Biochemist: The target is YceD, a large ribosomal RNA subunit accumulation protein from Gammaproteobacteria: MLNDSLPKYFDPRKYAHHESAIEGYLPLNQLKELCAVLASDEGDAFIHLDFRVDEDRRYIATGSLKTVVQVVCQRCMDSVSQELAVDLSLAFVYDEEHAKNIPSDYDPVVMTDGEVILADMVEQEIILALPIVAYHEESGCNPTAVKYASSTDDAPDDEQKPNPFSILANFKPSKS

The starting design is a 64-residue minibinder: SYTYEMKKLIEDLKAKGVSKEEAMKEYNAFMYEALDKMPEDPAYNKDLDEADKIALEYFKELNQ

In silico complex, binder last:
Amino acid sequence: MLNDSLPKYFDPRKYAHHESAIEGYLPLNQLKELCAVLASDEGDAFIHLDFRVDEDRRYIATGSLKTVVQVVCQRCMDSVSQELAVDLSLAFVYDEEHAKNIPSDYDPVVMTDGEVILADMVEQEIILALPIVAYHEESGCNPTAVKYASSTDDAPDDEQKPNPFSILANFKPSKS
Amino acid sequence: SYTYEMKKLIEDLKAKGVSKEEAMKEYNAFMYEALDKMPEDPAYNKDLDEADKIALEYFKELNQ
Repeated sequence: MLNDSLPKYFDPRKYAHHESAIEGYLPLNQLKELCAVLASDEGDAFIHLDFRVDEDRRYIATGSLKTVVQVVCQRCMDSVSQELAVDLSLAFVYDEEHAKNIPSDYDPVVMTDGEVILADMVEQEIILALPIVAYHEESGCNPTAVKYASSTDDAPDDEQKPNPFSILANFKPSKS
Repeated sequence: SYTYEMKKLIEDLKAKGVSKEEAMKEYNAFMYEALDKMPEDPAYNKDLDEADKIALEYFKELNQ
């Protein structure tokens, strides 16, 4: 039970009843299904999870997942870095039928014989967090400077960005 | 087996008519001990999985 490195398998029920944590780095090149849709397998994902049993007897983990992945820009077809920072709220269930009964603000994770493969779980969460389509910032394929290119930009804020709105609402609109 | 012992626990709890709060305390004690002492063997994991599913059904009935 030394946690100086990430476990390959873990029993969420034990972690939850002991209120244990998982924290560490997982190399992206171990995540084969993810890497099949990335432009590069270099890099790591950082995972932090705190486990507990909630008031309704659910085995839950909350925490965060952070990584930088390289994906294909759909405008120029070259690599673009995509920074992902995801808040995790996971509920561990015994089968898909139990998954249907979990509140929608949790992501269900099905256990196999009381165990979960950490890499598979992290991989699934990263895949769910990938944008459907990725682009370099607006000057096409210049990495970041362009959106602040200042023609009329004066960037999002200085000048006309009258809103305190989150930059997370980059979709046209309705996705925020 | 964990399945047999969980069923027995639930039958005893129903017979006593315990509150949901007391039932949860007994369930927690059962699971904590089982998870702490369970041998590393897939058969024991499968048995405990089934036991816990039975407990979850019992608690669903208590919430109705």

What does the site look like?

Structural biologist: The target offers Arg13, Lys14, His17, His18 and His98 on helices, and Arg57 and Tyr59 on strands. Its loops add Tyr94 and acidic residues, including Asp11, Asp56, Asp95 and Asp113. Every structure and outcome here is predicted rather than measured.

Biochemist: Where does L48Q, in the binder's third helix, land relative to the start?

Structural biologist: Below it, in the predictions. Glutamine puts a polar amide in place of hydrophobic leucine. Neither design has a reliable placement on the target, so contacts can't explain the drop.

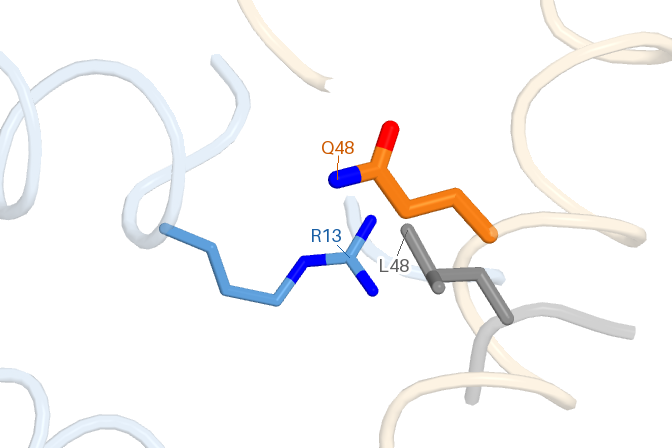
L48Q, with the old side chain in gray, the new one in orange and target Arg13 in blue. Dashes in these pictures mark polar contacts in a single prediction; the discussion ignores those that don't recur across predictions.

Biochemist: Does M31A, in the second helix, make a stronger or weaker binder?

Structural biologist: A weaker one, as modelled. Alanine removes most of methionine's flexible, nonpolar side chain, but how either design docks is uncertain.

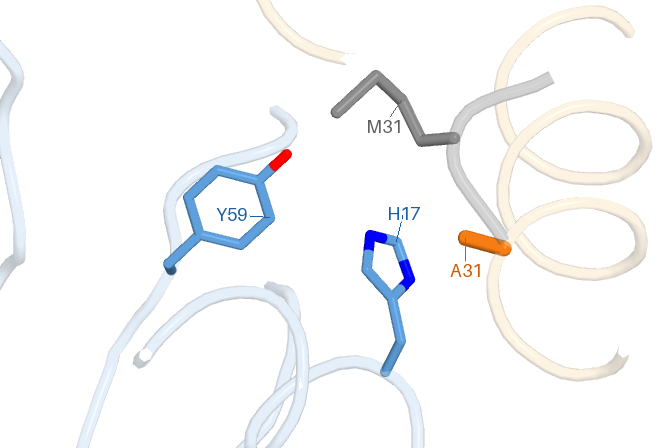
M31A, shown with target His17 and Tyr59.

Biochemist: Could M38Y in a loop, with D52P in the third helix, weaken the interaction?

Structural biologist: Yes, the pair is predicted to weaken it. Tyrosine adds an aromatic ring, and proline tends to disrupt helices. Without a dependable complex or separate variants, I can't blame either.

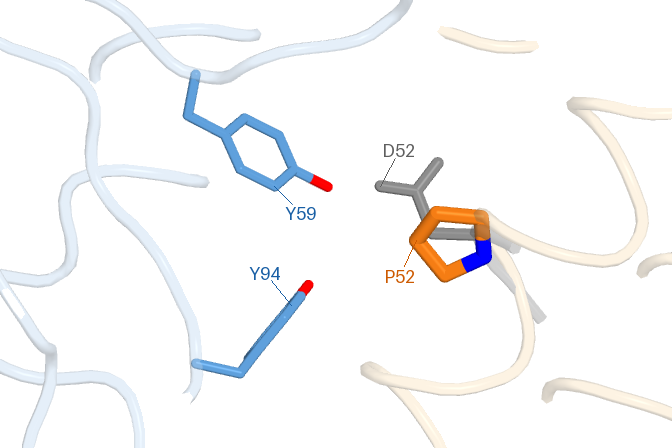
D52P with target Tyr59 and Tyr94, the old binder laid onto the new pose.

Biochemist: Does M38L outperform the running best?

Structural biologist: No, its predicted performance is on par. One nonpolar loop residue replaces another, the docking remains unresolved, and the start stays the running best.

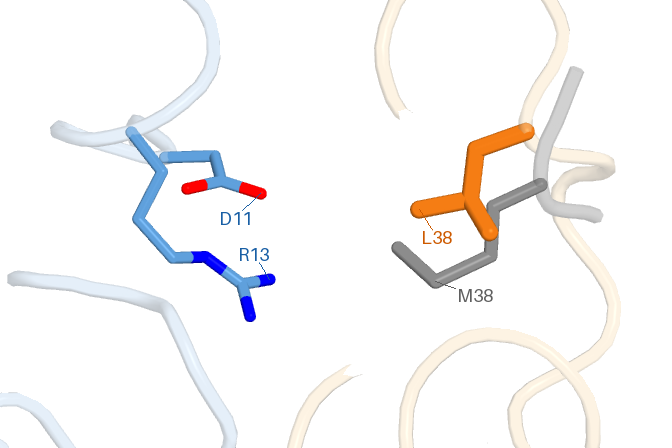
M38L, shown with target Asp11 and Arg13.

Biochemist: How does M31Y fare?

Structural biologist: It is predicted to fare worse. Both small alanine and bulky tyrosine now trail methionine at this position, though there are no trustworthy contacts to say why.

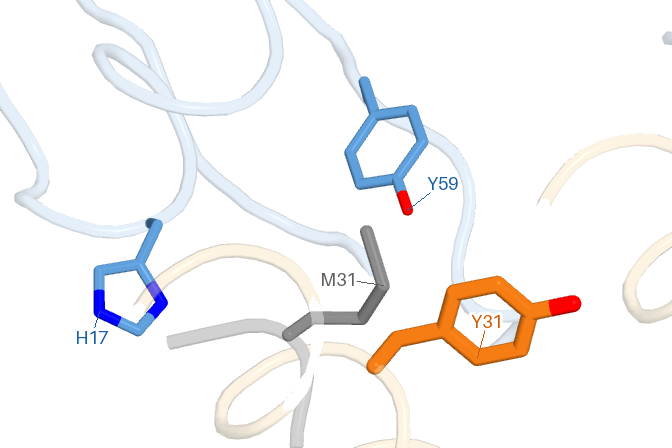
M31Y, shown with target His17 and Tyr59.

Biochemist: Where does K46G with L48D land?

Structural biologist: Below the running best, as computed. Glycine and aspartate are both poor helix formers and might unsettle the third helix. That is only an inference, since the binding arrangement is still unclear.

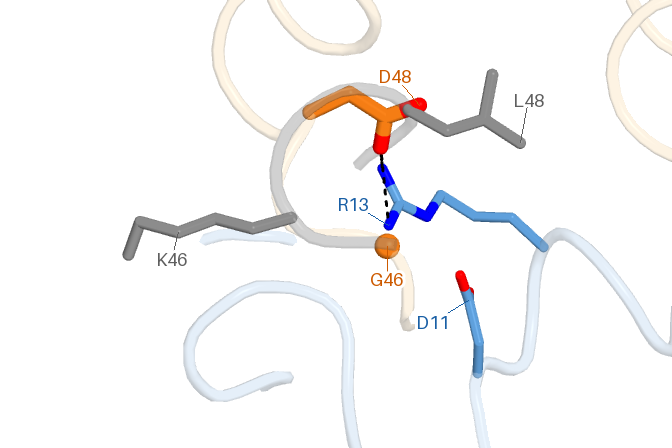
K46G and L48D with target Asp11 and Arg13, the old binder laid onto the new pose.

Biochemist: Is the variant with M31L and L35M stronger or weaker?

Structural biologist: Weaker, by prediction. Methionine and leucine trade places one turn apart on the second helix. The composition is unchanged, and there is no credible interface to account for the loss.

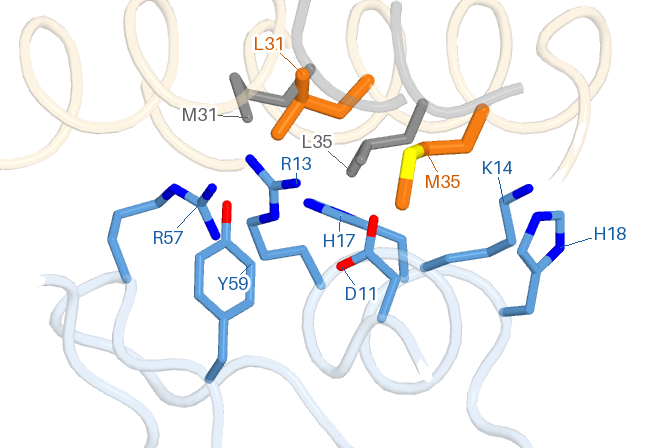
M31L and L35M, with target residues including Arg13, Lys14, His17 and Tyr59.

Biochemist: Could Y32K with D49N weaken the interaction?

Structural biologist: Unlikely; they are expected to strengthen it, and the binder now takes a well-defined position. Its Lys32, on the second helix, lies against target His17 and His18. Its Asn49, on the third, hydrogen-bonds to target Arg13 and rests against Tyr94. Adding a positive charge and removing a negative one may suit a site with acidic loops, though neither mutation can take sole credit. Both carry forward.

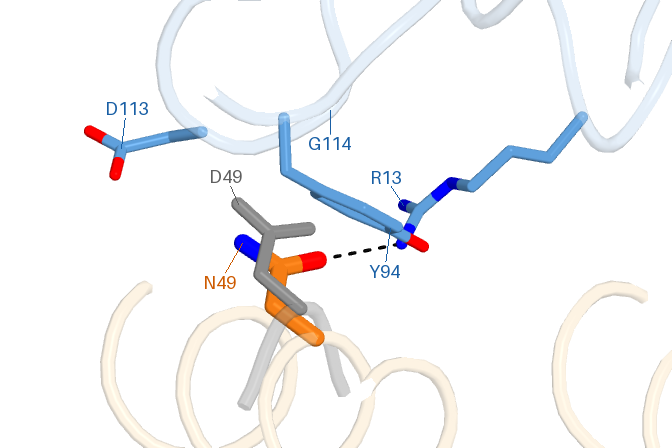
D49N, shown with target Arg13, Tyr94, Asp113 and Gly114.

Biochemist: Does M24V outperform this new running best?

Structural biologist: Yes, in the predictions, so it is kept. On the second helix, Met24 touches target Asp56 and Arg57, while the shorter valine touches only Arg57. Binder Lys20 also loses its salt bridge to target Asp56, so the contacts don't explain the gain.

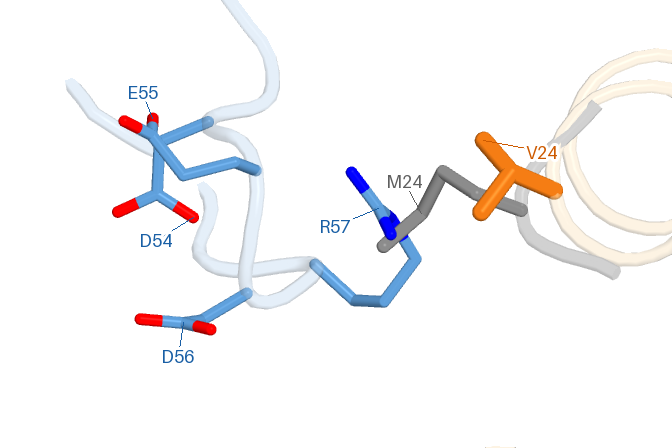
M24V, shown with target Asp54, Glu55, Asp56 and Arg57.

Biochemist: How does N45D fare, in the third helix?

Structural biologist: Far worse, as modelled. Binder Asn45 hydrogen-bonds to target Arg13 and the backbone of Asp113; with aspartate, the complex is no longer reliably placed. Aspartate keeps the shape but lacks the amide's hydrogen-bond donor, and its charge may be unwelcome beside the target's acidic loop.

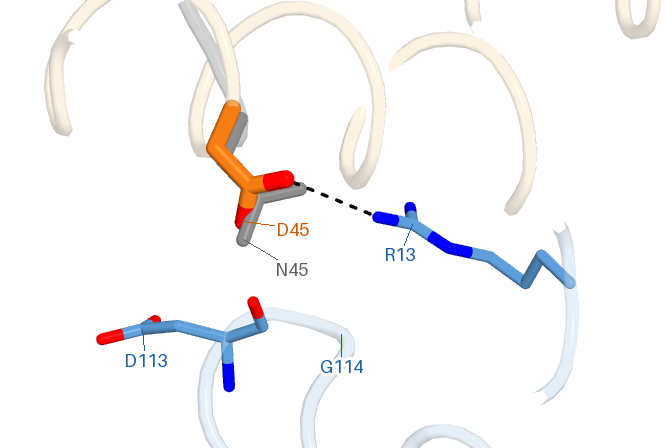
N45D, shown with target Arg13, Asp113 and Gly114.

Biochemist: Where does D52W land relative to the running best?

Structural biologist: Far below it, by prediction. On the third helix, Asp52 hydrogen-bonds to target Tyr59 and Tyr94 and sits against the latter. Tryptophan can't accept those bonds as a carboxylate does and is probably too bulky. The variant has no convincing docking arrangement.

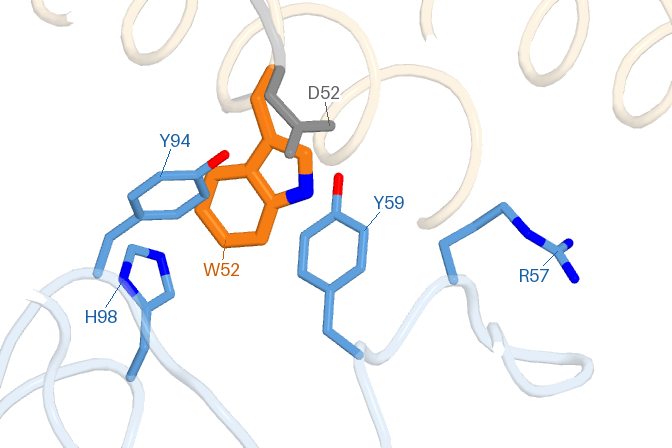
D52W with target Arg57, Tyr59, Tyr94 and His98, the variant laid onto the earlier design's pose.

Biochemist: Does F59V give a stronger or weaker binder?

Structural biologist: Stronger, as computed, and it becomes the running best. Binder Phe59, on the third helix, contacts target Arg57; valine contacts Asp56 too. Binder Lys20 regains its salt bridge to target Asp56, binder Asp52 forms one with target Arg57, and binder Leu56 settles against that arginine. Meanwhile, binder Tyr27 loses its hydrogen bond to target Tyr59, and binder Leu35 leaves target His17. The smaller side chain may let the helices seat better around Arg57.

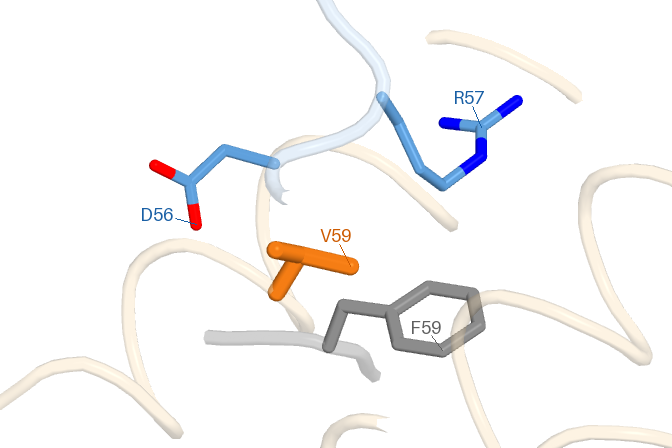
F59V, shown with target Asp56 and Arg57.

Biochemist: Could N28E with N49D weaken the interaction?

Structural biologist: Yes, a large weakening is predicted. Asn28, on the binder's second helix, leans on target His17, while binder Asn49 engages target Arg13 and Tyr94. With both made acidic, the placement becomes uncertain. This fits a preference for the neutral amide at 49, even beside an arginine, but N28E could also be responsible.

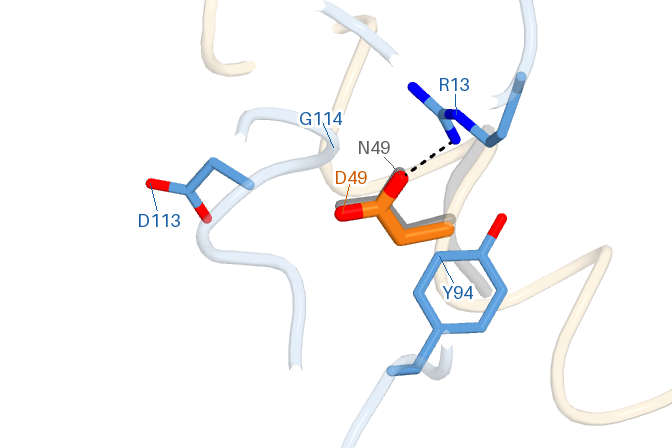
N49D, shown with target Arg13, Tyr94, Asp113 and Gly114.

Biochemist: Is it fair to say L35I outperforms the running best?

Structural biologist: No, it is predicted to underperform. Both side chains meet target Arg13 and Lys14, so the contacts offer no explanation. Isoleucine branches nearer the backbone, which may suit the second helix less well.

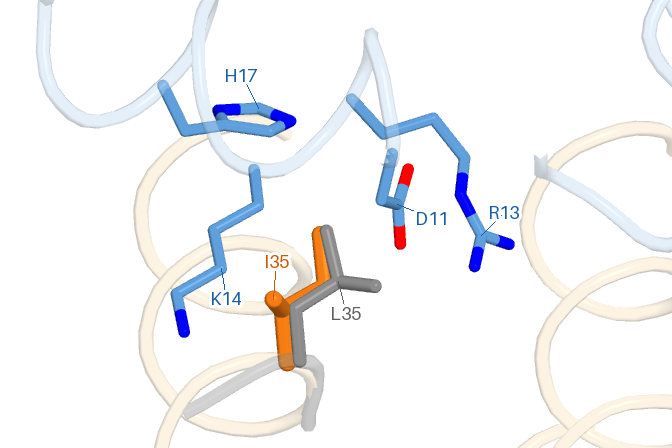
L35I, shown with target Asp11, Arg13, Lys14 and His17.

Biochemist: How does K8A with N45R fare?

Structural biologist: About equally in the predictions, so neither is kept. Position 8, on the first helix, has no consistent target contact either way. Binder Arg45 keeps the hydrogen bond to the backbone of target Asp113, lies along Asp113 and Glu115, and forms salt bridges with Asp11 and Glu115. However, the hydrogen bond to target Arg13 gives way to two positive charges close together, which may cancel the gains.

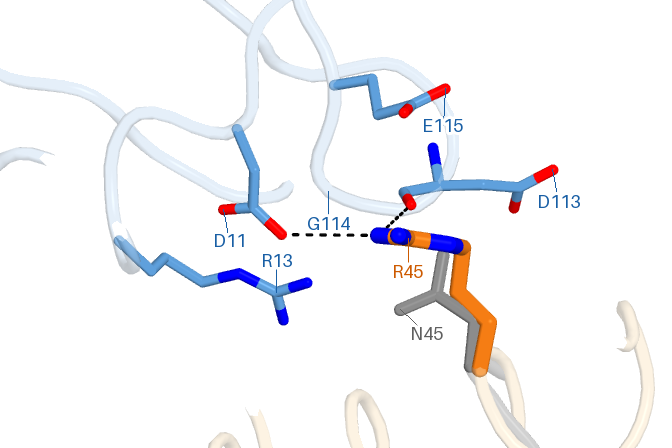
N45R, shown with target Asp11, Arg13, Asp113 and Glu115.

Biochemist: Where does L56K, in the third helix, land?

Structural biologist: Far below the running best, as modelled. Leucine presses against target Arg57 and Tyr94. Lysine trades Tyr94 for Tyr59 and adds a hydrogen bond to the Arg57 backbone. Binder Tyr27 and Leu35 recover their earlier contacts, but the salt bridges from binder Lys20 and Asp52 disappear, and binder Val59 leaves target Arg57. A positive charge beside that arginine plausibly shifts the whole fit.

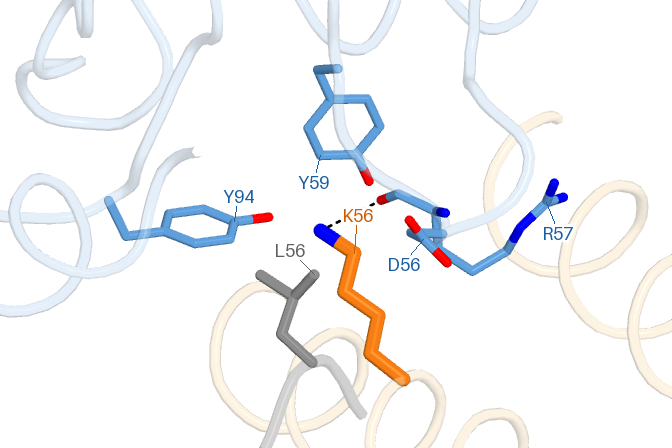
L56K, shown with target Asp56, Arg57, Tyr59 and Tyr94.

Biochemist: Is the variant with K20E and L48F stronger or weaker?

Structural biologist: Much weaker, by prediction. Reversing the charge at 20, on the second helix, removes the salt bridge to target Asp56. Binder Phe48 reaches target Arg13, where leucine has no lasting contact, but binder Met31 leaves target His17 and binder Asn63 loses its hydrogen bond to target Asp56. Repulsion is a plausible cause, though the mutations aren't separated, and M24V improves despite losing the same salt bridge.

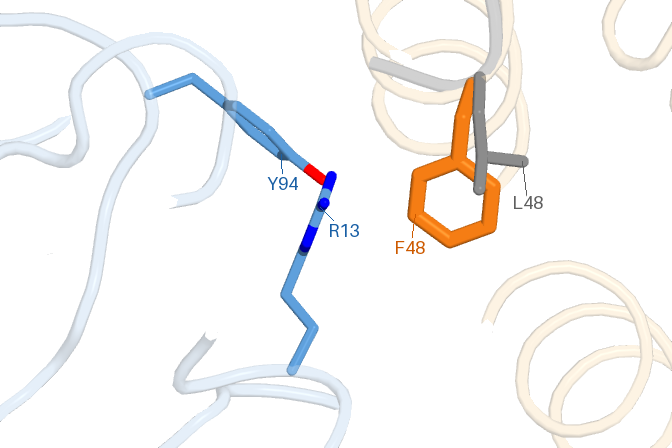
L48F, shown with target Arg13 and Tyr94.

Biochemist: Could D36N, in the second helix, weaken the interaction?

Structural biologist: Yes, it is expected to. Both residues hydrogen-bond to target His18, so the contact itself survives. Perhaps a charged carboxylate is a better partner for that histidine than a neutral amide.

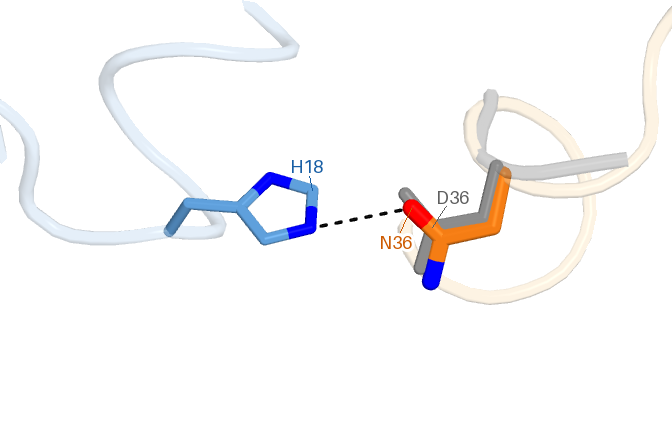
D36N, shown with target His18.

Biochemist: Does Y27L outperform the running best?

Structural biologist: Yes, as computed, and it is kept. Both residues rest against target Arg57 from the second helix. Tyrosine's hydrogen bond to target Tyr59 is already absent in the running best, so leucine may supply the packing without an unused hydroxyl. The contacts alone don't settle it.

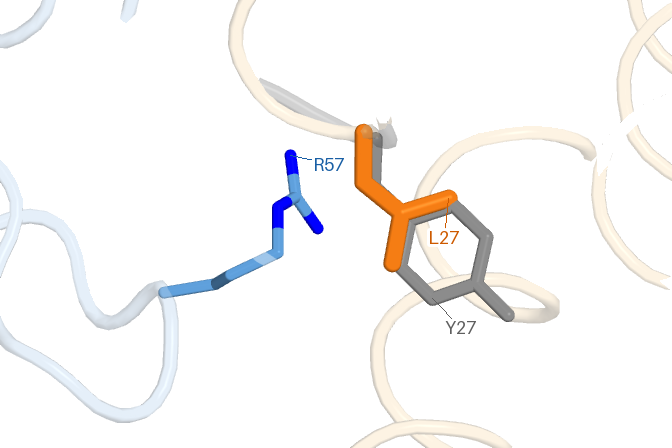
Y27L, shown with target Arg57.

Biochemist: Which design is best overall?

Structural biologist: The one carrying M24V, Y27L, Y32K, D49N and F59V. It is predicted to bind far better than the start, with a confidently modelled interface: SYTYEMKKLIEDLKAKGVSKEEAVKELNAFMKEALDKMPEDPAYNKDLNEADKIALEYVKELNQ

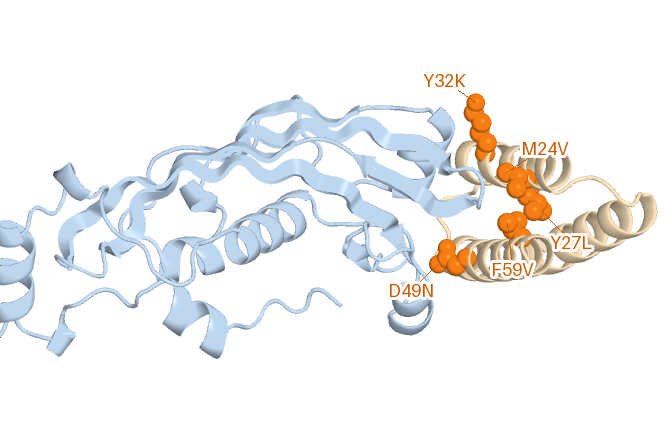
The final complex, with the target in pale blue, the binder in pale orange and side chains that differ from the start as orange spheres.

Biochemist: So what does this target want from a binder?

Structural biologist: The predictions favor modest aliphatic side chains around target Arg57, supplied by binder Val24, Leu27, Leu56 and Val59. Beside them, binder Asp52 pairs with that arginine and hydrogen-bonds to target Tyr59 and Tyr94. Binder Lys20 and Asn63 engage target Asp56, while binder Lys53 pairs with target Asp95 and lies against Tyr94 and His98.

At target Arg13, they favor neutral amides at binder positions 45 and 49, although arginine at 45 appears tolerated. Binder Leu35 covers target Arg13 and Lys14. Binder Asn28, Met31 and Lys32 meet target His17, and aspartate at 36 suits target His18.

They disfavor aspartate at 45, tryptophan at 52 and lysine at 56 most clearly, and isoleucine at 35 and asparagine at 36 less severely. Acids at 20, 28 and 49 also look risky, though that evidence comes from paired mutations.